# Interface mutations in a nanobody designed against a ParE-like toxin

The target is a ParE-like toxin domain-containing protein from a bacterial type II toxin-antitoxin system: MYRRFISNSAKRSIKKLPLTVRKILFKETEIIERNPYAGEKLSSSLSFLYSFHFSINSIAYRAVYTVNEEKKEITFHLVGVRENFYEKVRRLFR

The starting binder is a 120-residue nanobody (VHH): EVQLVESGGGLVKPGGSLRLSCAASGNPVEFLTLAWFRQAPGKEREFVSAIGGKGRTDYADSVKGRFTISRDNAKNSLYLQMNSLRAEDTAVYYCAADFFFPGVENYDYWGQGTLVTVSS

Backbone model:
């Protein structure tokens, strides 16, 4: 089992979401604790990140995270709607 | 918003036991990581213990084997069972909460604290 951690940037992005979306986010991402590779590995300079995809009421969301295999830890770095999401990820990790 | 209210502090003799409670309310509390911190007079606030929404626990080395953290999601409550108390356990104990496990110092929500005094 992996432990789910959250960075300050992820906390800020989650706080912008409606409460109902937050509840679904927490539920949908539980699978990552059992399978940290459930998300898609990003490419190129961001290949250290995974992106988990989920939808709520036909709105597509993304949650990017890193995996620490040695400590069995997952850290979420950003959560948001698909539109312009990876541009925001690139700015976060510039 | 999350609100946290501690209780159960008091005066106890060395070797004694005490049980702290923290009532949590607000957002989906069952998904939060809940934690205890303490601050002795003249010292920085320090981590004591944490428990995640799925029950995974962490303890500071100084309290392992003596303190037990637990939570009751039906009552939205956090507990700290403190056994074999020592004078150095004297502090104001704070309840804290955040989404998942933040870093030790990065909890967003805090209670006002409850005083524990361990003295002969």
């Amino acid at each position: 089992m992996y432990r789910r951690f959250i960075s300050n940037s992820a906390k800020r992005s989650i706080k912008k979401l409606p409460l109902t979306v937050r509840k679904i986010l927490f539920k949908e991402t539980e699978i990552i604790e059992r399978n940290p590779y459930a998300g898609e590995k990003l490419s190129s300079s961001l290949s250290f990140l995974y992106s988990f995809h989920f939808s709520i009421n036909s709105i597509a969301y993304r949650a990017v995270y890193t995996v620490n295999e040695e400590k069995k830890e997952i850290t979420f770095h950003l959560v948001g709607v698909r539109e312009n999401f990876y541009e925001k990820v690139r700015r976060l990790f510039r | 918003e999350v609100q946290l209210v501690e209780s159960g502090g008091g005066l106890v003799k060395p070797g004694g036991s005490l049980r702290l409670s923290c009532a949590a309310s607000g957002n989906p509390v069952e998904f939060l990581t809940l934690a205890w911190f303490r601050q002795a007079p003249g010292k920085e606030r320090e981590f004591v213990s944490a428990i995640g929404g799925k029950g995974r626990t962490d303890y500071a080395d100084s309290v392992k084997g003596r303190f037990t953290i637990s939570r009751d999601n039906a009552k939205n409550s956090l507990y700290l069972q403190m056994n074999s108390l020592r004078a150095e356990d004297t502090a104001v104990y704070y309840c804290a909460a955040d989404f998942f496990f933040p870093g030790v110092e990065n909890y967003d929500y805090w209670g006002q604290g409850t005083l524990v005094t361990v003295s002969s």

The site on the target comprises an N-terminal segment with a strand from R3 to I6, the strand residue F76, and helical residues between N8 and E33. It mixes hydrophobic side chains with many lysines and arginines. Residues are numbered sequentially along each chain, without an antibody numbering scheme. All structures and mutational effects described here are computed, not measured. Each mutant is compared with its parent, the best design up to that point.

## D98N

The binder's D98 lies in CDR3, and its contacts are unknown because the starting design cannot be placed reliably on the target. Mutation to asparagine is predicted to weaken binding, so D98 stays. The mutant's placement is also uncertain, but losing a negative charge may be unfavorable against so basic a site.

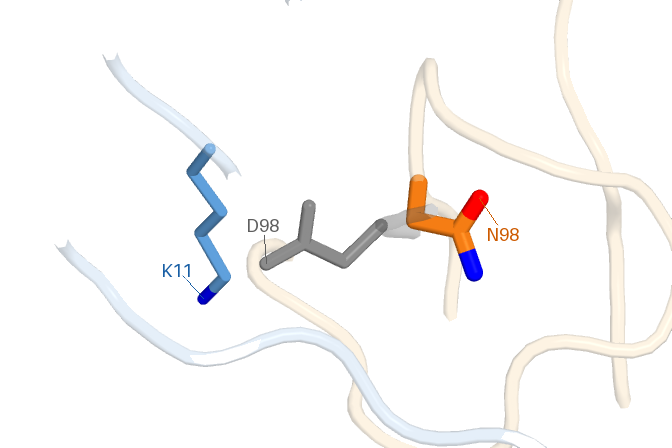
D98N is shown with target K11, with the old side chain in gray, the new one in orange and the target in blue. Here and below, any dashes link polar atoms that lie close in one sampled model; the text follows the consensus of the predictions, so the two can differ.

## Y109P

Y109, at the end of the binder's CDR3, likewise has no assignable contacts. With proline here, predicted affinity is lower, and the parent is kept. No dependable structure explains the result, although proline removes both an aromatic ring and a backbone NH.

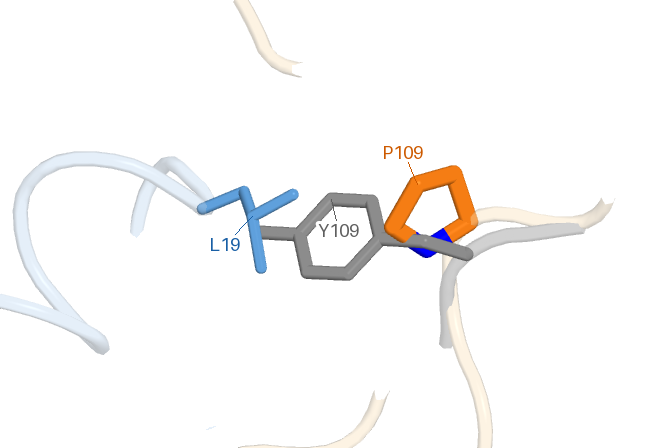
Y109P is shown with target L19, with the old binder superimposed on the new pose.

## F99D

This mutation replaces a CDR3 phenylalanine, whose partners are undefined, with a small acidic residue. The mutant is expected to be a weaker binder and is set aside. Its binding mode is unresolved, but the result suggests that added negative charge does not make up for the hydrophobic ring at this position.

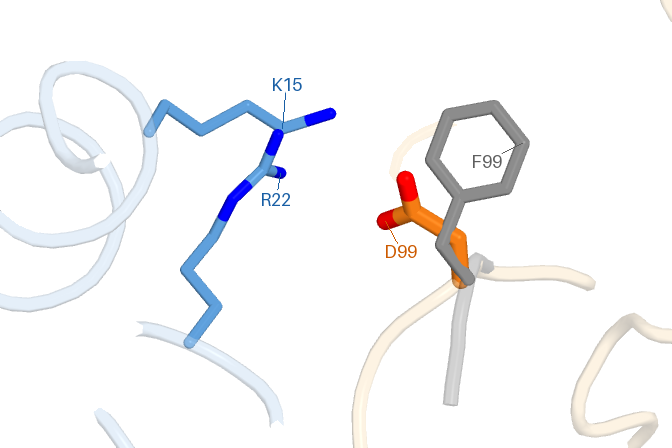
F99D is shown with target K15 and R22, with the old binder superimposed on the new pose.

## N106P

Proline replaces the binder's N106, another CDR3 residue with no established contacts. The change is predicted to be damaging, and N106 is retained. The modelled complex remains unreliable, so the cause could be either the missing amide or the constraint on the backbone.

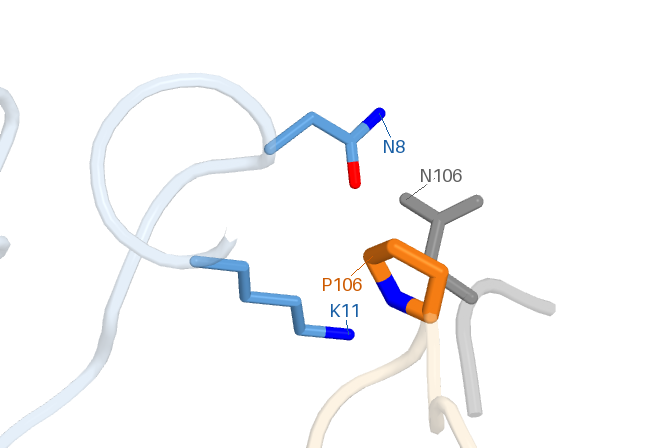
N106P is shown with target N8 and K11.

## G103P

G103 lies in the middle of CDR3, with no defined position against the target. Proline here is predicted to strengthen binding, and this mutant becomes the parent. The complex can now be modelled with confidence, yet P103 only grazes target I6 and N8. The benefit therefore probably comes from loop shape, with a rigid residue replacing a very flexible one.

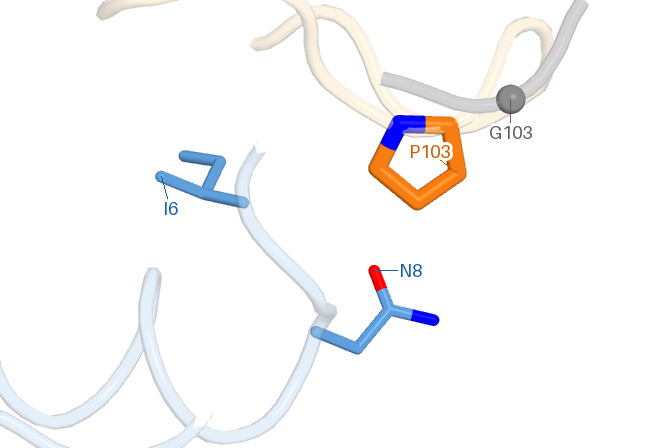
G103P is shown with target I6 and N8.

## P103D

The binder's P103, in light contact with target I6 and N8, is changed to aspartate. Predicted affinity falls, so proline stays. D103 only brushes I6, while binder F99 shifts its packing from target R22 to K15. This rearrangement is consistent with proline helping to position other parts of CDR3.

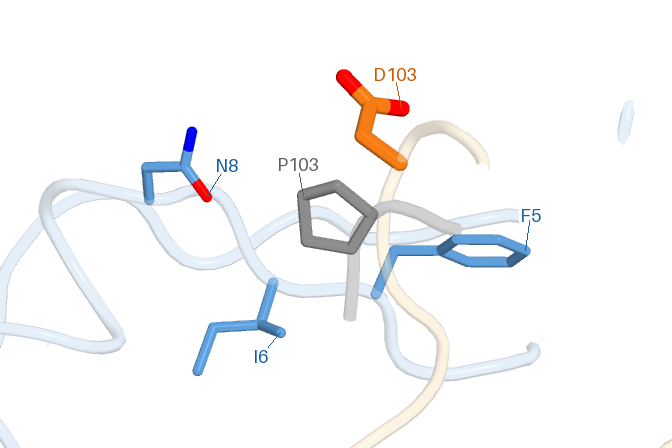
P103D is shown with target F5, I6 and N8.

## D108Y

In the parent, D108 of CDR3 forms salt bridges with target K11 and K15. Tyrosine is predicted to weaken binding greatly and is not kept. The mutant no longer has a well-defined placement. A neutral ring cannot replace the charge pairing with these lysines, which probably anchors the loop to the helix.

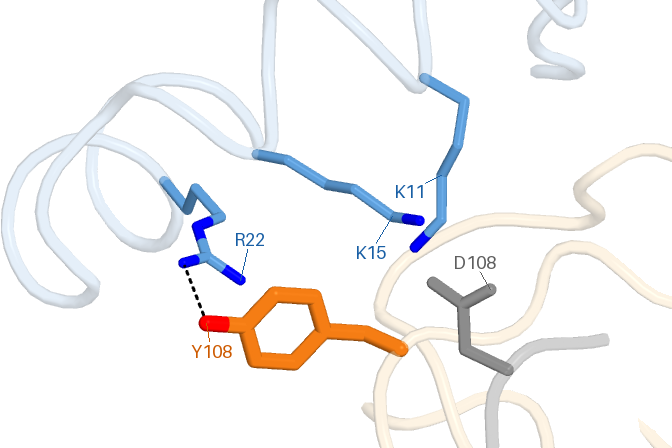
D108Y is shown with target K11, K15 and R22.

## N106L

The binder's N106 now hydrogen-bonds to target N8 and makes a backbone hydrogen bond with K11. The leucine mutant is expected to be a much weaker binder, and the parent stands. Its contacts cannot be assigned reliably. Leucine is close to asparagine in size but lacks the amide, so this result and N106P both point to a need for side-chain hydrogen bonding.

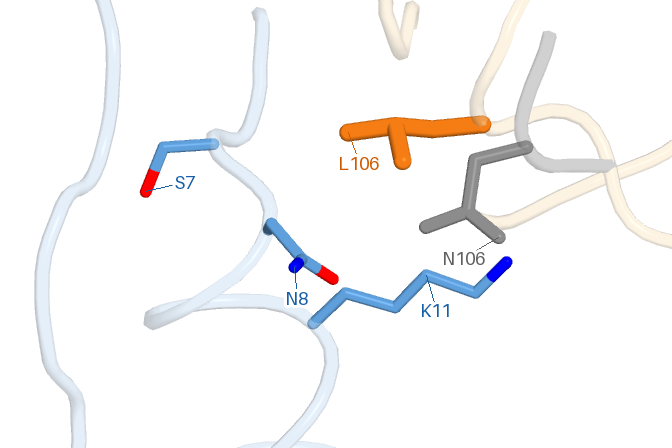
N106L is shown with target S7, N8 and K11.

## P103Y

Tyrosine replaces the binder's P103, which lies just within reach of target I6 and N8. Predicted affinity is far lower, and the mutation is dropped. No trustworthy pose is obtained. The loop presumably loses the restraint of proline and may also have trouble accommodating the large ring.

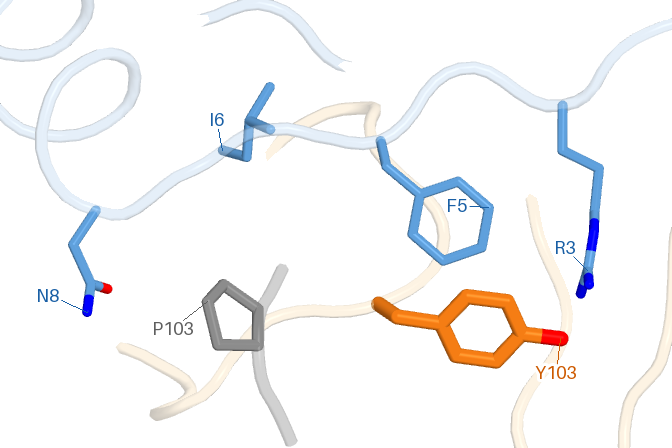
P103Y is shown with target R3, F5, I6 and N8, with the mutant superimposed on the parent's pose.

## K54D and F100G

K54 in CDR2 packs against target E30 and forms a salt bridge with it, while F100 in CDR3 sits among target R4, I6, F26 and F76. Together the mutations are predicted to be severely damaging, and neither is carried forward. The mutant cannot be placed with confidence. K54D would set like charges together and F100G would empty a largely hydrophobic patch, but their separate contributions are unknown.

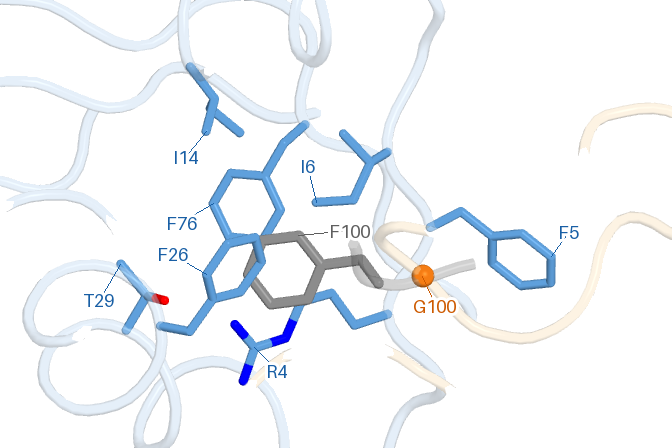
F100G is shown with target R4, F5, I6, I14, F26, T29 and F76.

## R56L

R56 in the binder's CDR2 rests against another arginine, target R3. Leucine is predicted to strengthen binding greatly, making this mutant the new parent. L56 packs against both M1 and R3 of the target. Packing also appears elsewhere, between binder K54 and target F26, binder D58 and target R3, and binder F100 and target I14. Leucine probably relieves repulsion between the arginines while offering a compact nonpolar surface, allowing both loops to settle closer.

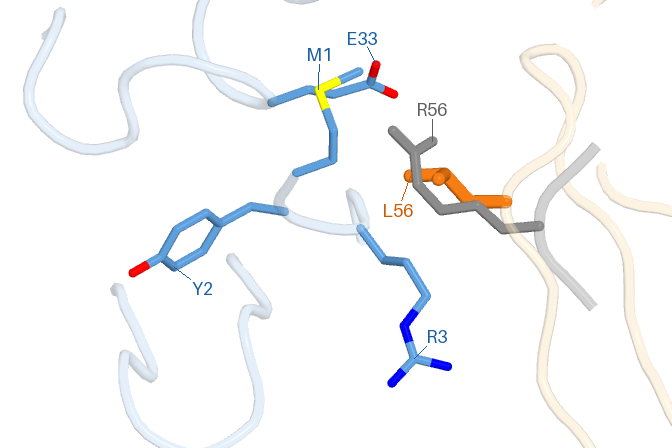
R56L is shown with target M1, Y2, R3 and E33.

## D58Q

D58, also in CDR2, lies against target R3 and forms a salt bridge with it. Mutation to glutamine is predicted to be advantageous and is carried forward. Q58 gives up those contacts and instead packs against target F5. The longer, neutral side chain may reach the aromatic ring more easily, a contact that seems to be worth more here than the charge pair.

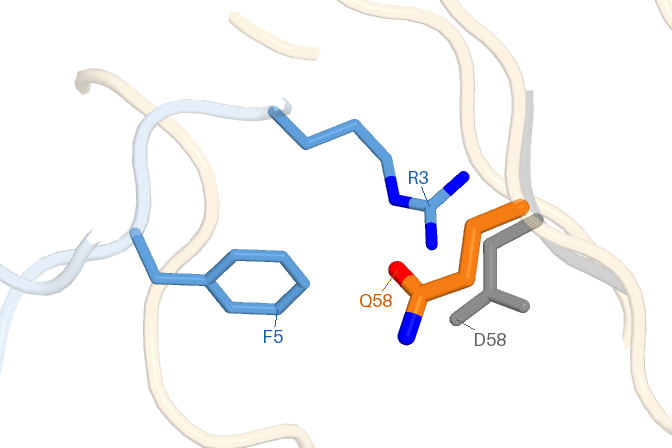
D58Q is shown with target R3 and F5.

## N27D and E105D

N27 in CDR1 makes only marginal contact with target L19 and K23, and E105 in CDR3 has no consistent partner on the target. The double mutant has higher predicted affinity and becomes the parent. D27 forms a salt bridge with K23, whereas D105 still makes no lasting contact. The new charge pair is a plausible explanation, although neither mutation is tested alone.

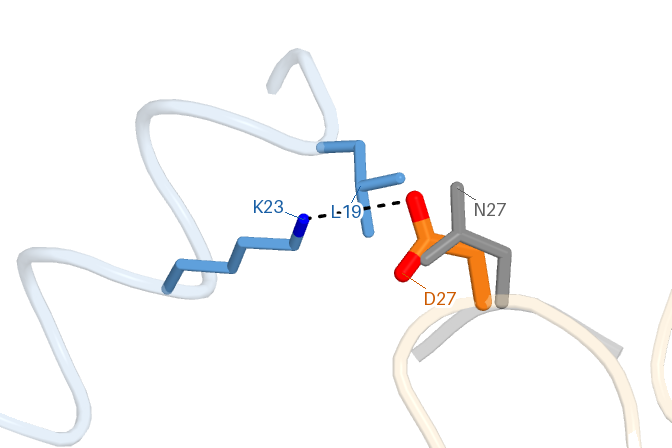
N27D is shown with target L19 and K23.

## L56F and F99Y

In the parent, binder L56 contacts target M1 and R3, and binder F99 contacts target R22. The double mutant is expected to be a much weaker binder and is discarded. F56 keeps the same partners, while Y99 packs against I14, K15 and R22 and hydrogen-bonds to R22. Binder D98 also gains packing with target K11 and a salt bridge with K15.

However, the salt bridge from binder D27 to target K23 is lost, as is the packing of binder K54 against target E30 and binder F101 against target R4. The larger side chains may shift the nanobody, trading contacts across the site for local ones. This mutant alone cannot show which mutation is responsible.

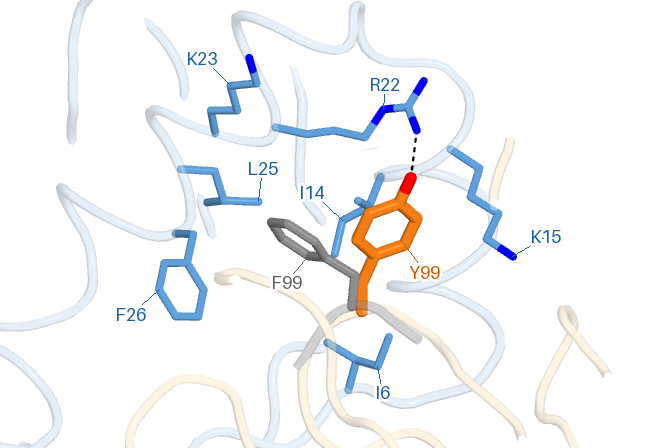
F99Y is shown with target I6, I14, K15, R22, K23, L25 and F26.

## P103T

In the current parent, the binder's P103 rests against target S7. Threonine is predicted to weaken binding sharply, so proline is retained. T103 packs against target F5 and forms a backbone-to-backbone hydrogen bond with I6. Meanwhile, binder F100 loses target I14 and L25, and binder F101 loses its packing against R4. As with glycine, aspartate and tyrosine, the likely problem is that the loop is held less well without proline.

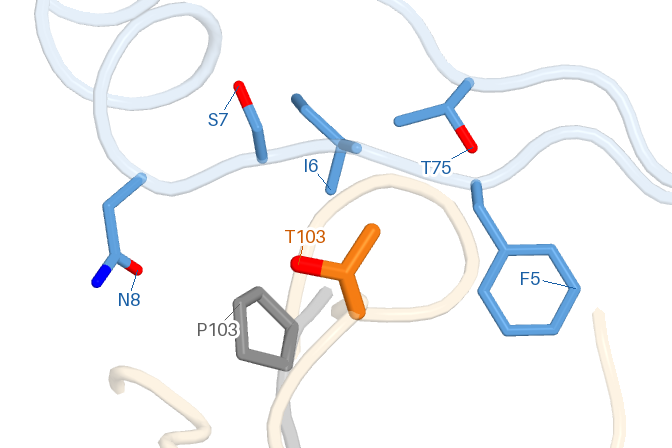
P103T is shown with target F5, I6, S7, N8 and T75.

## L56F

The binder's L56, which contacts target M1 and R3, is now mutated to phenylalanine on its own. Predicted affinity is far lower, and the parent is unchanged. F56 still touches M1 and R3, but binder K54 no longer packs against target F26 and E30, nor binder F101 against target R4. The bulkier ring probably keeps neighboring residues from seating. L56F is thus sufficient for a large predicted loss, while the effect of F99Y alone remains unknown.

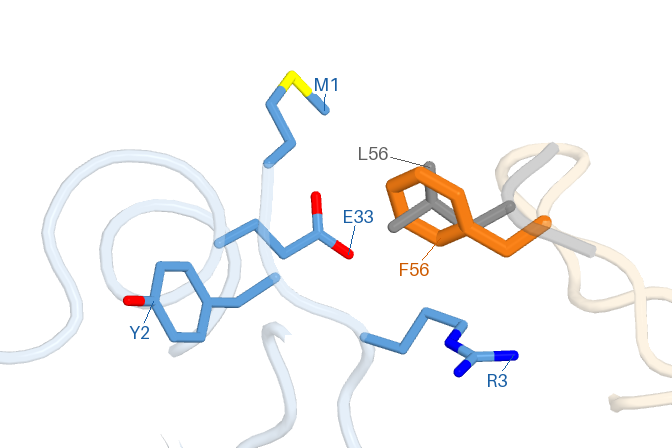
L56F is shown with target M1, Y2, R3 and E33.

## Final design and interface preferences

The best design carries N27D, R56L, D58Q, G103P and E105D. It has a confidently modelled interface and is expected to be a much stronger binder than the starting nanobody.

Its sequence is: EVQLVESGGGLVKPGGSLRLSCAASGDPVEFLTLAWFRQAPGKEREFVSAIGGKGLTQYADSVKGRFTISRDNAKNSLYLQMNSLRAEDTAVYYCAADFFFPPVDNYDYWGQGTLVTVSS

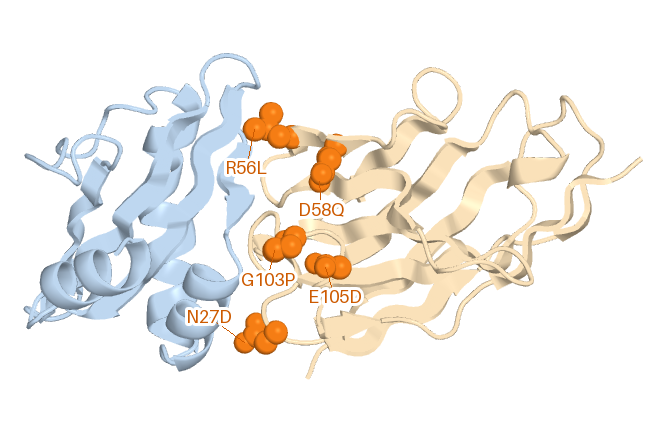
The final complex is shown with the target in pale blue, the binder in pale orange and the side chains that differ from the start as orange spheres.

The predictions favor an aromatic center presented by a restrained CDR3. Binder F100 packs among target R4, I6, I14, L25, F26 and F76, while binder F101 lies along the target strand and pairs with the backbone of R4 and I6. Binder F99 rests against target R22. Proline is preferred at binder position 103 over every alternative tried, apparently because it holds this arrangement in place.

Around that center, the predictions favor polar side chains matched to particular target residues. Binder D108 pairs with K11 and K15, D98 with K11, D27 with K23 and K54 with E30, while N106 hydrogen-bonds to N8 and K11. Near the target's N-terminus, neutral CDR2 residues are preferred: leucine at 56 against M1 and R3, and glutamine at 58 against F5. In CDR1, P28 and F31 add packing around target K23, although neither is tested by mutation.

The predictions argue against removing the binder's acids at 98 and 108, replacing the amide at 106, putting aspartate at 99 or proline at 109, and using arginine or phenylalanine at 56. They also disfavor combining charge reversal at 54 with loss of the ring at 100, and gaining local contacts at the expense of the packing of F100 or F101.